# A helical minibinder against a Gp4 primase/helicase N-terminal domain protein

The starting design is a 73-residue minibinder that lays two helices against its target, a DNA primase/helicase Gp4 N-terminal bacteriophage T7-like domain-containing protein from Gammaproteobacteria.

Target sequence: MLGFTLRRKPMSYYKADTVREAANGNWLFILAALAPHLEPALRKPGRHVSCPIHGGKDGFRLFKDAHLTGGGVCNTCGANHDGFELLMWLNNWDFKQCLSEVGDYLGVEKEQHPSINKPLHRHELLSRPKRLFSKSL

Starting binder sequence: NMSKKALAAFLIAAEILLKYFEKGEITSITAIKSLIRNLKRMIRESKKHSKLHKKFKRAYRKAKKLLKKMLAQ

Co-folded model of the target and the binder:
């Protein structure tokens, strides 16, 4: 019989809001590190280039505010409104993996299980809306 | 282990961000500190004496001058 360990809570975790705040203003660096196939778009910020996923002539661009948001749009594949969506689309990541990769890149401190004196917000640990974990199959 | 293409993309991003800081369009201390950290990493990742390495070091020095100016305000 194979044994496995059930854990109710991770020893440490990334808070999404903390990673978002740290990523703000750094999205061009995050994209350069975690999505190298965006290089043509990064060379021409705000200008149209070939889509990194479907190709074509010049249907994709990063938003003018991509350094803040990390967002981009392909006229055929659709818009990704921030860098988490863009990375999930480009790398076929779910949100948990994307959060971990971005947090690791930025060097964001993980939250630990709180001490007795620090309140733990149950919603931060137990669930995320299913829309945040949507499968883009 | 970053490719030459990825390093070149980082340099482009760094130079764009430096222009925004110089124009006062970005004023966040956290953002300029992140730029400096990223540039320090890219100096380590680039080949010594290469054109990219020299450009990363120049951008790093410029970013540190900007941080000093922003902290003095």
């Amino acid at each position: 019989m194979l044994g496995f360990t059930l854990r109710r809570k991770p020893m440490s975790y990334y808070k999404a809001d903390t990673v978002r705040e740290a990523a703000n203003g750094n999205w061009l660096f995050i994209l350069a590190a975690l999505a190298p196939h965006l290089e043509p778009a990064l060379r021409k910020p705000g200008r149209h280039v070939s889509c990194p996923i479907h190709g074509g002539k010049d249907g994709f661009r990063l938003f003018k505010d991509a350094h803040l948001t990390g967002g981009g749009v392909c006229n055929t594949c659709g818009a990704n409104h921030d860098g988490f969506e863009l990375l999930m689309w480009l790398n076929n990541w779910d949100f948990k993996q994307c959060l971990s990769e971005v947090g690791d890149y930025l060097g964001v401190e993980k939250e630990q299980h709180p001490s007795i004196n620090k309140p733990l917000h149950r919603h931060e640990l137990l669930s995320r809306p299913k829309r945040l974990f949507s499968k883009s199959l | 282990n970053m490719s030459k293409k990825a390093l070149a993309a980082f340099l482009i991003a760094a130079e764009i961000l430096l222009k925004y800081f110089e124009k006062g369009e970005i004023t966040s201390i956290t953002a300029i500190k992140s730029l400096i950290r990223n540039l320090k990493r890219m100096i380590r990742e680039s080949k010594k004496h290469s054109k990219l390495h020299k450009k990363f070091k120049r951008a790093y020095r410029k970013a540190k001058k900007l941080l000093k100016k922003m902290l003095a305000q």

Everything said here about structure and binding comes from computational prediction, not measurement.

Binder helix 1 covers a largely nonpolar patch formed by target Leu28, Phe29, Ala32 and Ala33, and extends over target Glu39, Arg43 and Pro45. Helix 2 also touches target Phe29 and hydrogen-bonds to target Asn26, Tyr105 and Leu106. Each design below adds substitutions to the best binder so far, the incumbent, and is compared with it.

## The connecting loop and the helix faces

I26N with R37E scores below the starting design. Binder Ile26, in the loop between the helices, rests on target His67, while binder Arg37 hydrogen-bonds to the backbone of target Leu106. Asparagine offers less nonpolar surface, and glutamate cannot donate that bond. Either could matter, but the variant has no reliable pose to inspect.

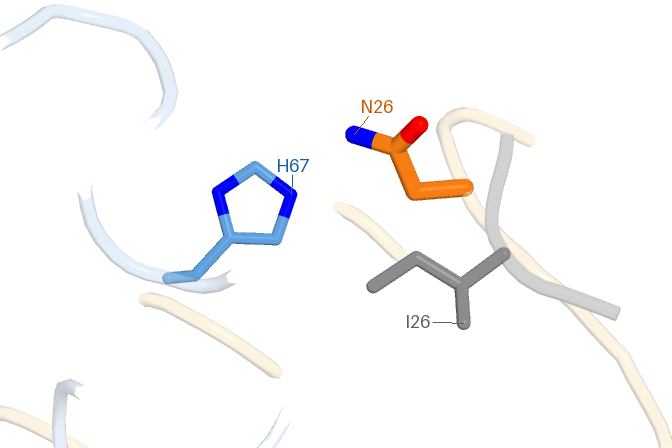
I26N beside target His67, with the old side chain gray, the new one orange and the target's residues blue. Dashes in these pictures mark polar contacts in a single prediction; the text follows the consensus of the predictions, so the two can differ.

A13T, A31Q and N38S together also rank lower, with an uncertain pose. Threonine brings a hydroxyl to where binder Ala13 meets target Leu28 and Phe29. Serine may be too short to replace binder Asn38, which touches target Phe29 and hydrogen-bonds to target Tyr105. Binder Ala31 only grazes target Asn26.

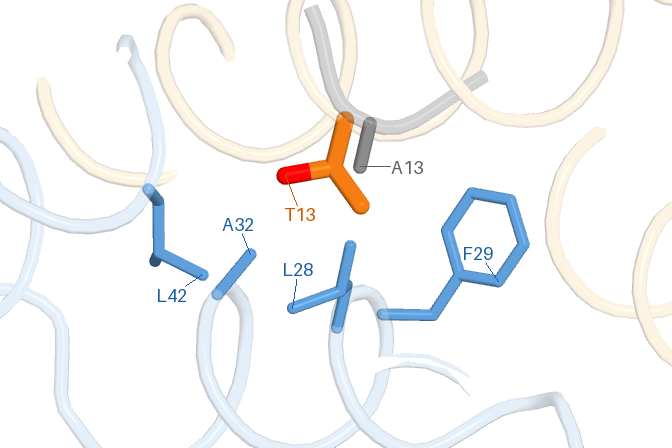
A13T among target Leu28, Phe29, Ala32 and Leu42.

With A13V, S34N, R41L and M42G, predicted affinity increases sharply, and this design becomes the incumbent. Binder Val13 keeps alanine's contacts and also reaches target Leu42. Valine resembles threonine in shape but lacks the hydroxyl, so it plausibly suits this hydrophobic hollow better. On helix 2, Asn34 and Leu41 lie against target Asn26 and Tyr105 respectively, without their predecessors' hydrogen bonds. Position 42 stays out of contact.

The pose shifts too: binder Met2 and Lys5 reach target Ala33 and Pro36, and binder Tyr20 leaves target His67. No single substitution can take the credit.

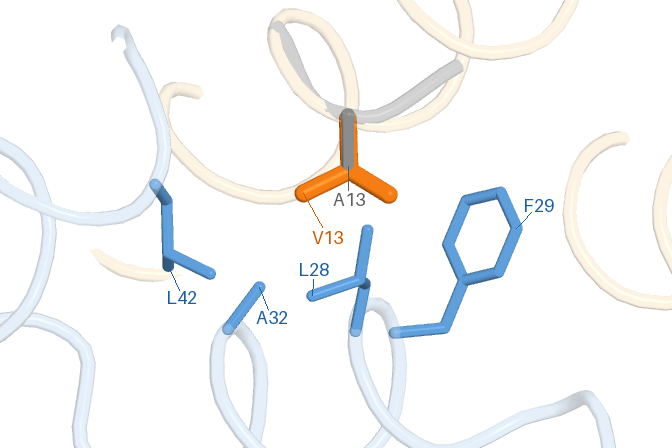
A13V with target Leu28, Phe29, Ala32 and Leu42, the old binder laid onto the new pose.

## Helix 2 and the target's C-terminal stretch

The combination I12G, R44Y and E45Q is predicted to be harmless and is not kept. Glycine gives up binder Ile12's contacts with target Glu39 and Arg43. Binder Tyr44 trades arginine's bond to the target Arg131 backbone for packing against target Lys130 and Leu137, and binder Gln45 bonds to the backbone of that lysine. The gains and losses may cancel.

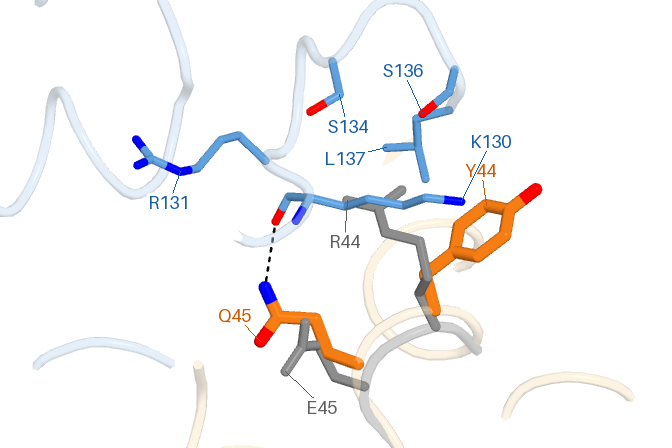
R44Y and E45Q near target Lys130, Arg131, Ser134, Ser136 and Leu137.

Y20T, I26E, L41M and E45F give a design that ranks lower. Binder positions 20 and 26 lose contacts that were already faint. Binder Met41 and Phe45 both settle on target Leu132, but position 41 no longer touches target Tyr105. Binder Asn34, Asn38 and Arg44 also lose contacts, suggesting that the new packing costs more than it provides.

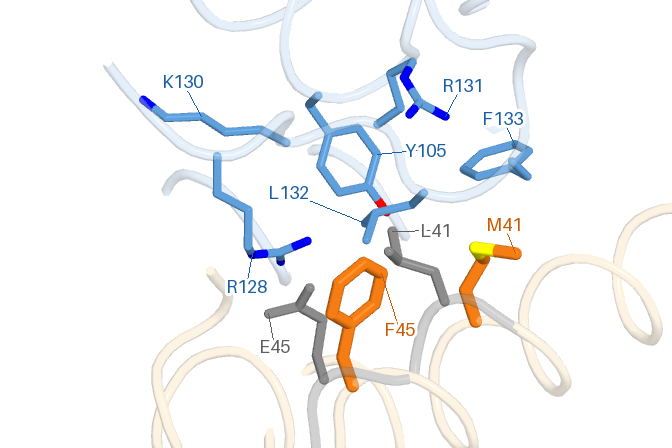
L41M and E45F with target Tyr105, Arg128 and Lys130 through Phe133.

## The start of helix 1

Adding K5R, A8R and A9V is predicted to be helpful, and all are carried forward. Binder Arg5 keeps lysine's contact with target Pro36 and extends to target His37. Binder Val9 retains alanine's contacts with target Ala32 and Glu39 and adds target Leu42, while binder Arg8 has no stable partner in this model. Fuller packing at positions 5 and 9 is a likely explanation.

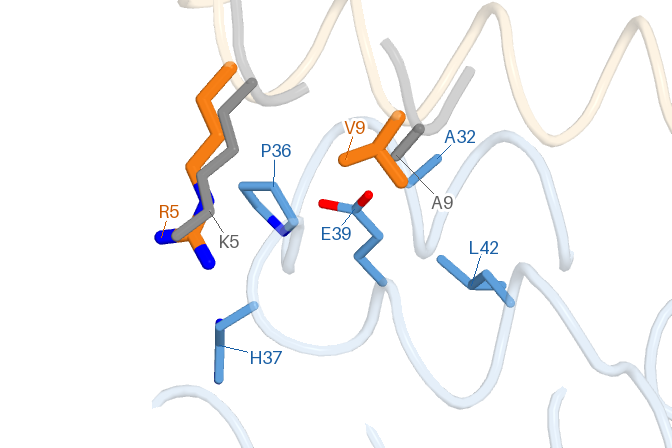
A9V and K5R beside target Ala32, Pro36, His37, Glu39 and Leu42.

## Around target Phe29 and Tyr105

M2S, I12Y, L35W and L41Y together score far below the incumbent, with no dependable pose. Serine shortens binder Met2, which touches target Ala33. Bulky rings replace binder Ile12, Leu35 and Leu41, which lie against target Arg43, Phe29 and Tyr105 respectively. Crowding is a plausible cause.

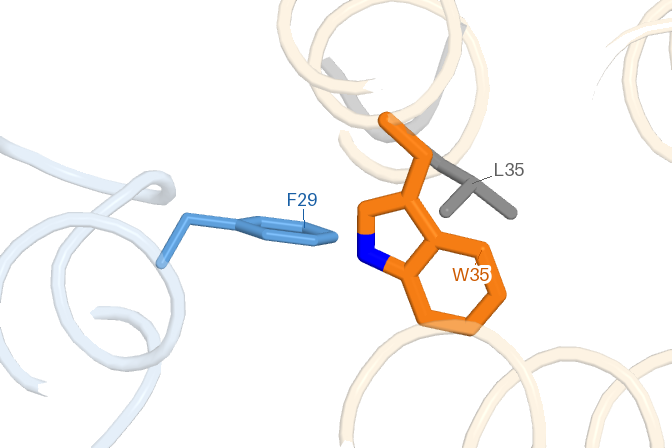
L35W beside target Phe29, the variant laid onto the earlier design's pose.

Predicted affinity decreases steeply with A14E, L17V, L41M and R44Y, and the placement becomes uncertain. Binder Ala14 and Leu17 both touch target Phe29, so the design puts a charge beside that ring and shortens a nonpolar neighbor. Methionine at binder position 41 may again forfeit target Tyr105. Binder Tyr44, previously part of a neutral design, is a weaker suspect.

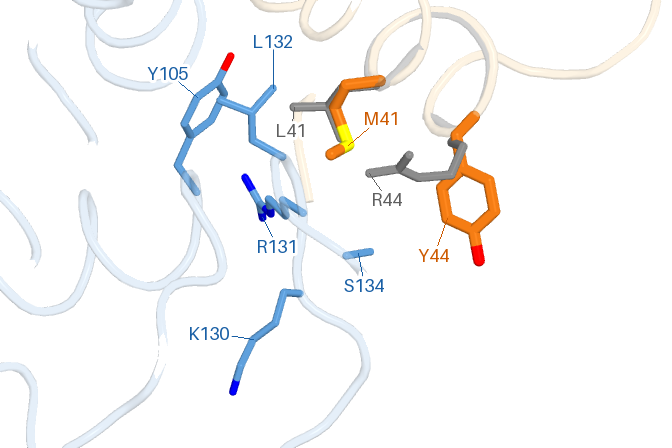
L41M and R44Y near target Tyr105, Lys130, Arg131, Leu132 and Ser134, the variant laid onto the earlier design's pose.

V13Y with L17V is predicted to be very harmful, and no convincing complex forms. Tyrosine is probably too large for binder Val13's place among target Leu28, Phe29 and Leu42. However, L17V recurs here, so a weakened contact with target Phe29 could also be responsible.

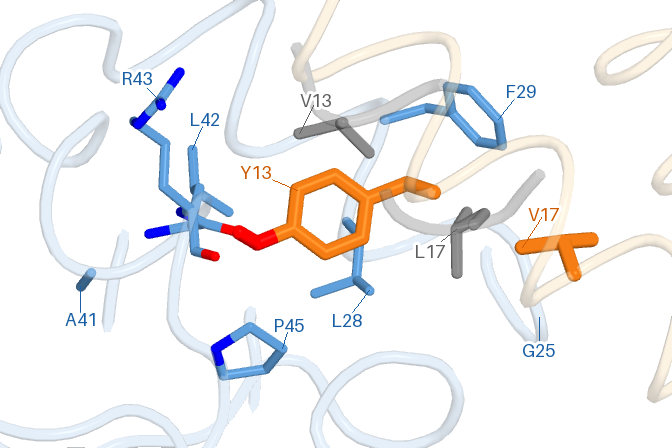
V13Y and L17V with target Gly25, Leu28, Phe29, Ala41, Leu42, Arg43 and Pro45.

The design carrying R5K, I12L and N38L ranks much lower, its pose unresolved. Lysine served at binder position 5 in earlier incumbents, and leucine is a modest change beside target Arg43. That directs suspicion to binder Asn38, whose amide hydrogen-bonds to target Asn26 and Tyr105 in the incumbent. Leucine is similar in size but can make neither bond.

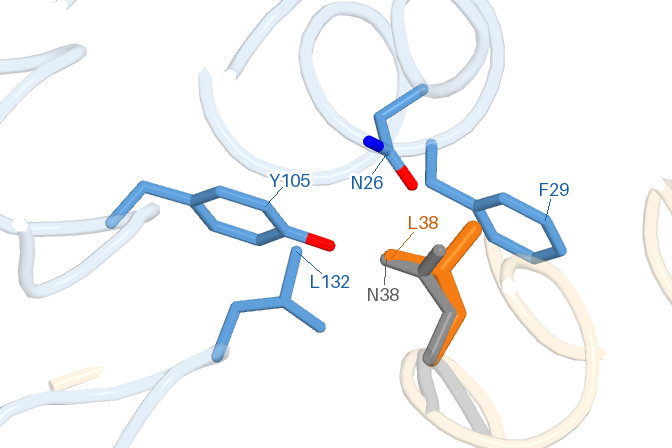
N38L among target Asn26, Phe29, Tyr105 and Leu132, the variant laid onto the earlier design's pose.

Y20R paired with L35A scores far below the incumbent and cannot be placed reliably. Binder Tyr20 only brushes target Pro45, whereas binder Leu35 sits against target Phe29. Trimming it to alanine may leave a gap, although an effect of either substitution on the binder's own fold is possible.

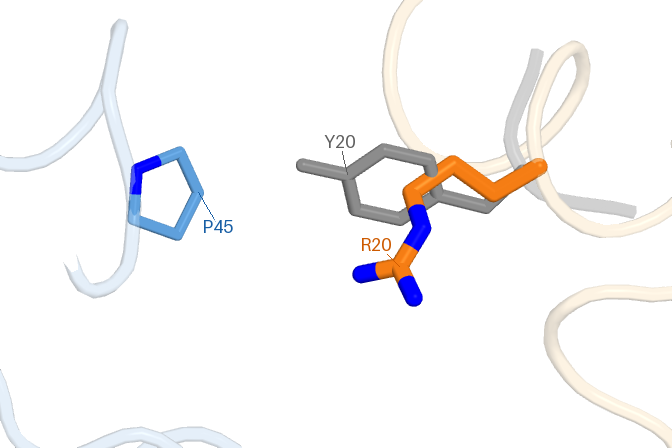
Y20R next to target Pro45, the variant laid onto the earlier design's pose.

## The rim and the adjoining helix surfaces

R8L and R44M leave predicted affinity about unchanged and are not retained. Binder position 8 makes no lasting contact with either side chain. Binder Met44 exchanges a glancing touch on target Ser134 for packing against target Lys130 and Leu137. As with tyrosine here, covering this stretch brings no evident benefit.

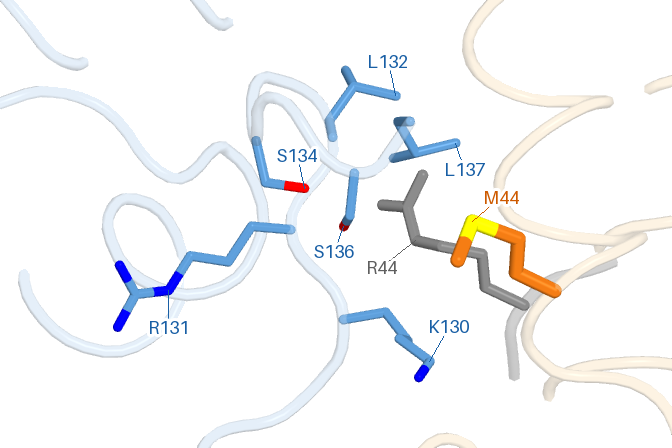
R44M near target Lys130, Arg131, Leu132, Ser134, Ser136 and Leu137.

Combining F10I, A14W, I16W and R37L is predicted to be strongly harmful, leaving no trustworthy pose. Binder Phe10 spans target Phe29, Ala32, Ala33 and Tyr105, and binder Arg37 now lies on target Leu132 and Phe133. Both get smaller. Tryptophans meanwhile replace binder Ala14, against target Phe29, and binder Ile16, against target Arg43 and Pro45. These large rings may hold helix 1 off the surface.

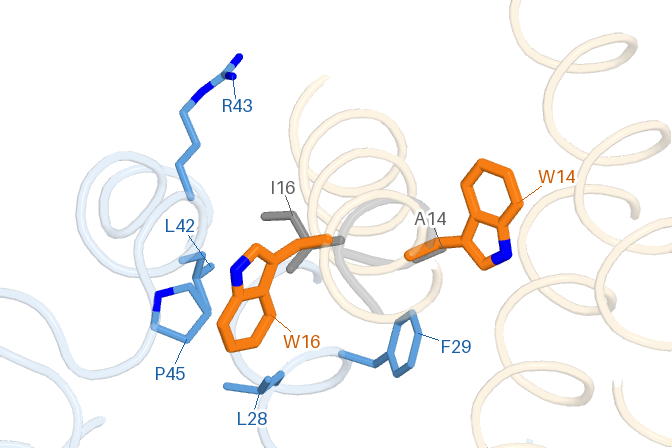
I16W and A14W with target Leu28, Phe29, Leu42, Arg43 and Pro45, the variant laid onto the earlier design's pose.

N1W, V9S and N38L rank far lower, again without a settled pose. Binder Asn1 has no regular partner, but serine puts a small polar group where binder Val9 meets target Ala32, Glu39 and Leu42. The hydrogen-bonding amide of binder Asn38 is also removed again. Every design replacing it has fared worse, though always with other substitutions present.

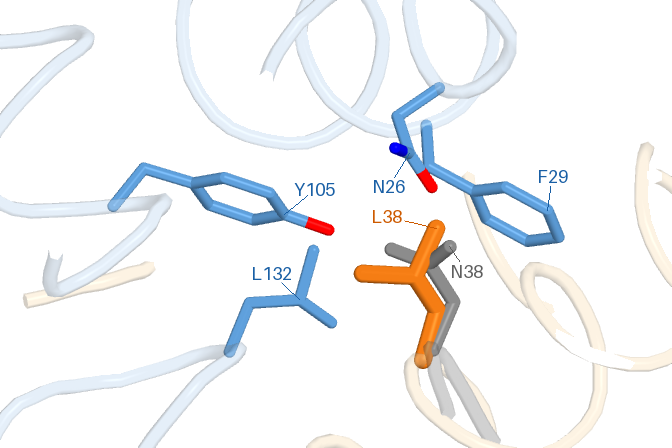
N38L with target Asn26, Phe29, Tyr105 and Leu132, the variant overlaid on the earlier design's pose.

## Both helices along the target's Asn26 to Ala33 segment

A14V with N34S scores level with the incumbent, which stays. Binder Val14 touches target Phe29 more lightly than alanine does, and binder Ser34 restores the original hydrogen bond to target Asn26. Both positions appear to accept a choice of small side chains.

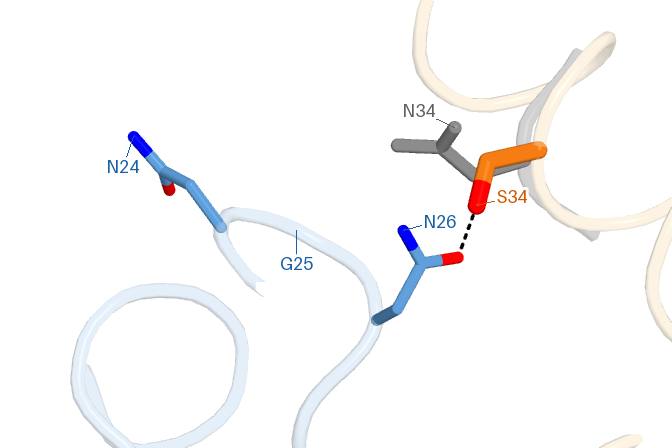
N34S beside target Asn24, Gly25 and Asn26.

With N1Q and F10V, the design ranks higher and becomes the incumbent. Binder Gln1 stays clear of the target. Binder Val10 keeps target Ala32 and Ala33 but gives up phenylalanine's contacts with target Phe29 and Tyr105, and binder Met2 now reaches that tyrosine. The smaller side chain may let the helix seat more comfortably, but the contacts alone do not explain the gain.

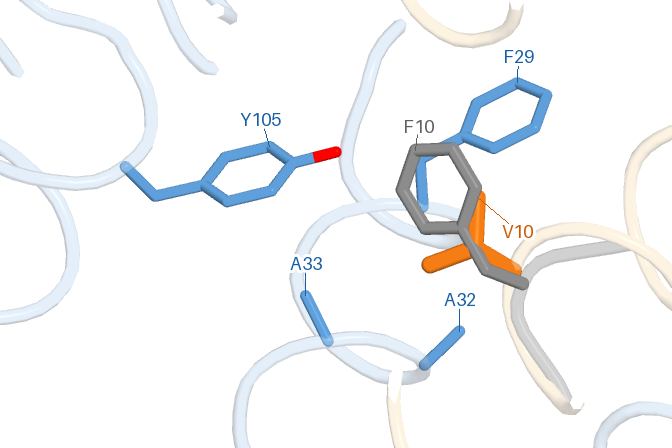
F10V facing target Phe29, Ala32, Ala33 and Tyr105.

R8Q, A14V, L17F and R37F are predicted to be harmless overall and are not adopted. Glutamine removes both the salt bridge that binder Arg8 now makes with target Glu39 and its likely repulsion from target Arg43. In the shifted pose, binder Arg5 leaves target His37 and takes over that bridge. Binder Val14 stays on target Phe29, binder Phe17 adds target Leu28, and binder Phe37 moves from target Leu132 and Phe133 to Leu106. These exchanges appear to balance.

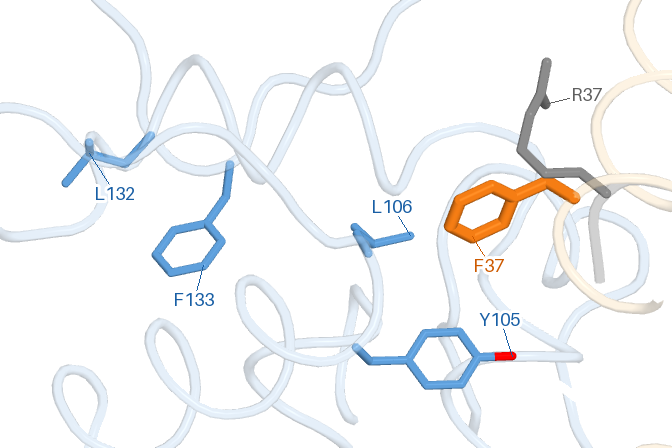
R37F with target Tyr105, Leu106, Leu132 and Phe133.

## What this target wants from a binder

The best design carries N1Q, K5R, A8R, A9V, F10V, A13V, S34N, R41L and M42G. It ranks far above the start, with a confidently modelled interface.

Final binder sequence: QMSKRALRVVLIVAEILLKYFEKGEITSITAIKNLIRNLKLGIRESKKHSKLHKKFKRAYRKAKKLLKKMLAQ

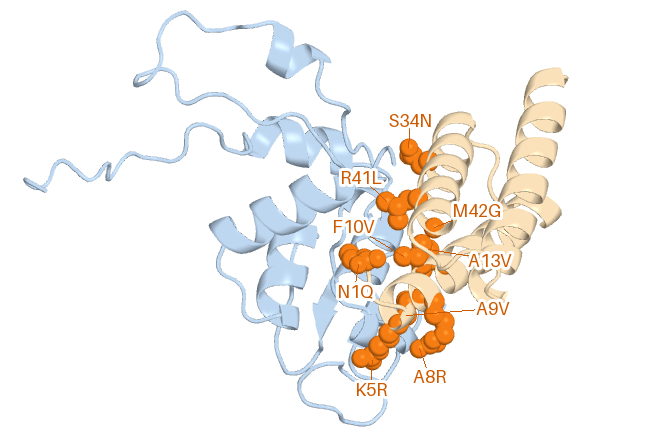
The whole final complex, with the target pale blue, the binder pale orange and side chains that differ from the start as orange spheres.

The predictions favor compact nonpolar side chains on helix 1: valines at binder positions 9, 10 and 13, covering target Leu28, Phe29, Ala32, Ala33 and Leu42. Around target Phe29, they favor alanine or valine at binder position 14, leucine or phenylalanine at 17, and leucine at 35. On helix 2, Asn38 hydrogen-bonds to target Asn26 and Tyr105, while Leu41 packs against that tyrosine. At the edges, binder position 34 accepts asparagine or serine, and arginine at 5 or 8 can pair with target Glu39.

Because substitutions came in groups, the cautions are inferences. The predictions argue against polar groups at binder positions 9, 13 and 14, large rings at 13, 14 and 35, shortening Leu17 or Leu35, and replacing Asn38 or Leu41. Extra contacts with the target's C-terminal stretch bring no predicted gain.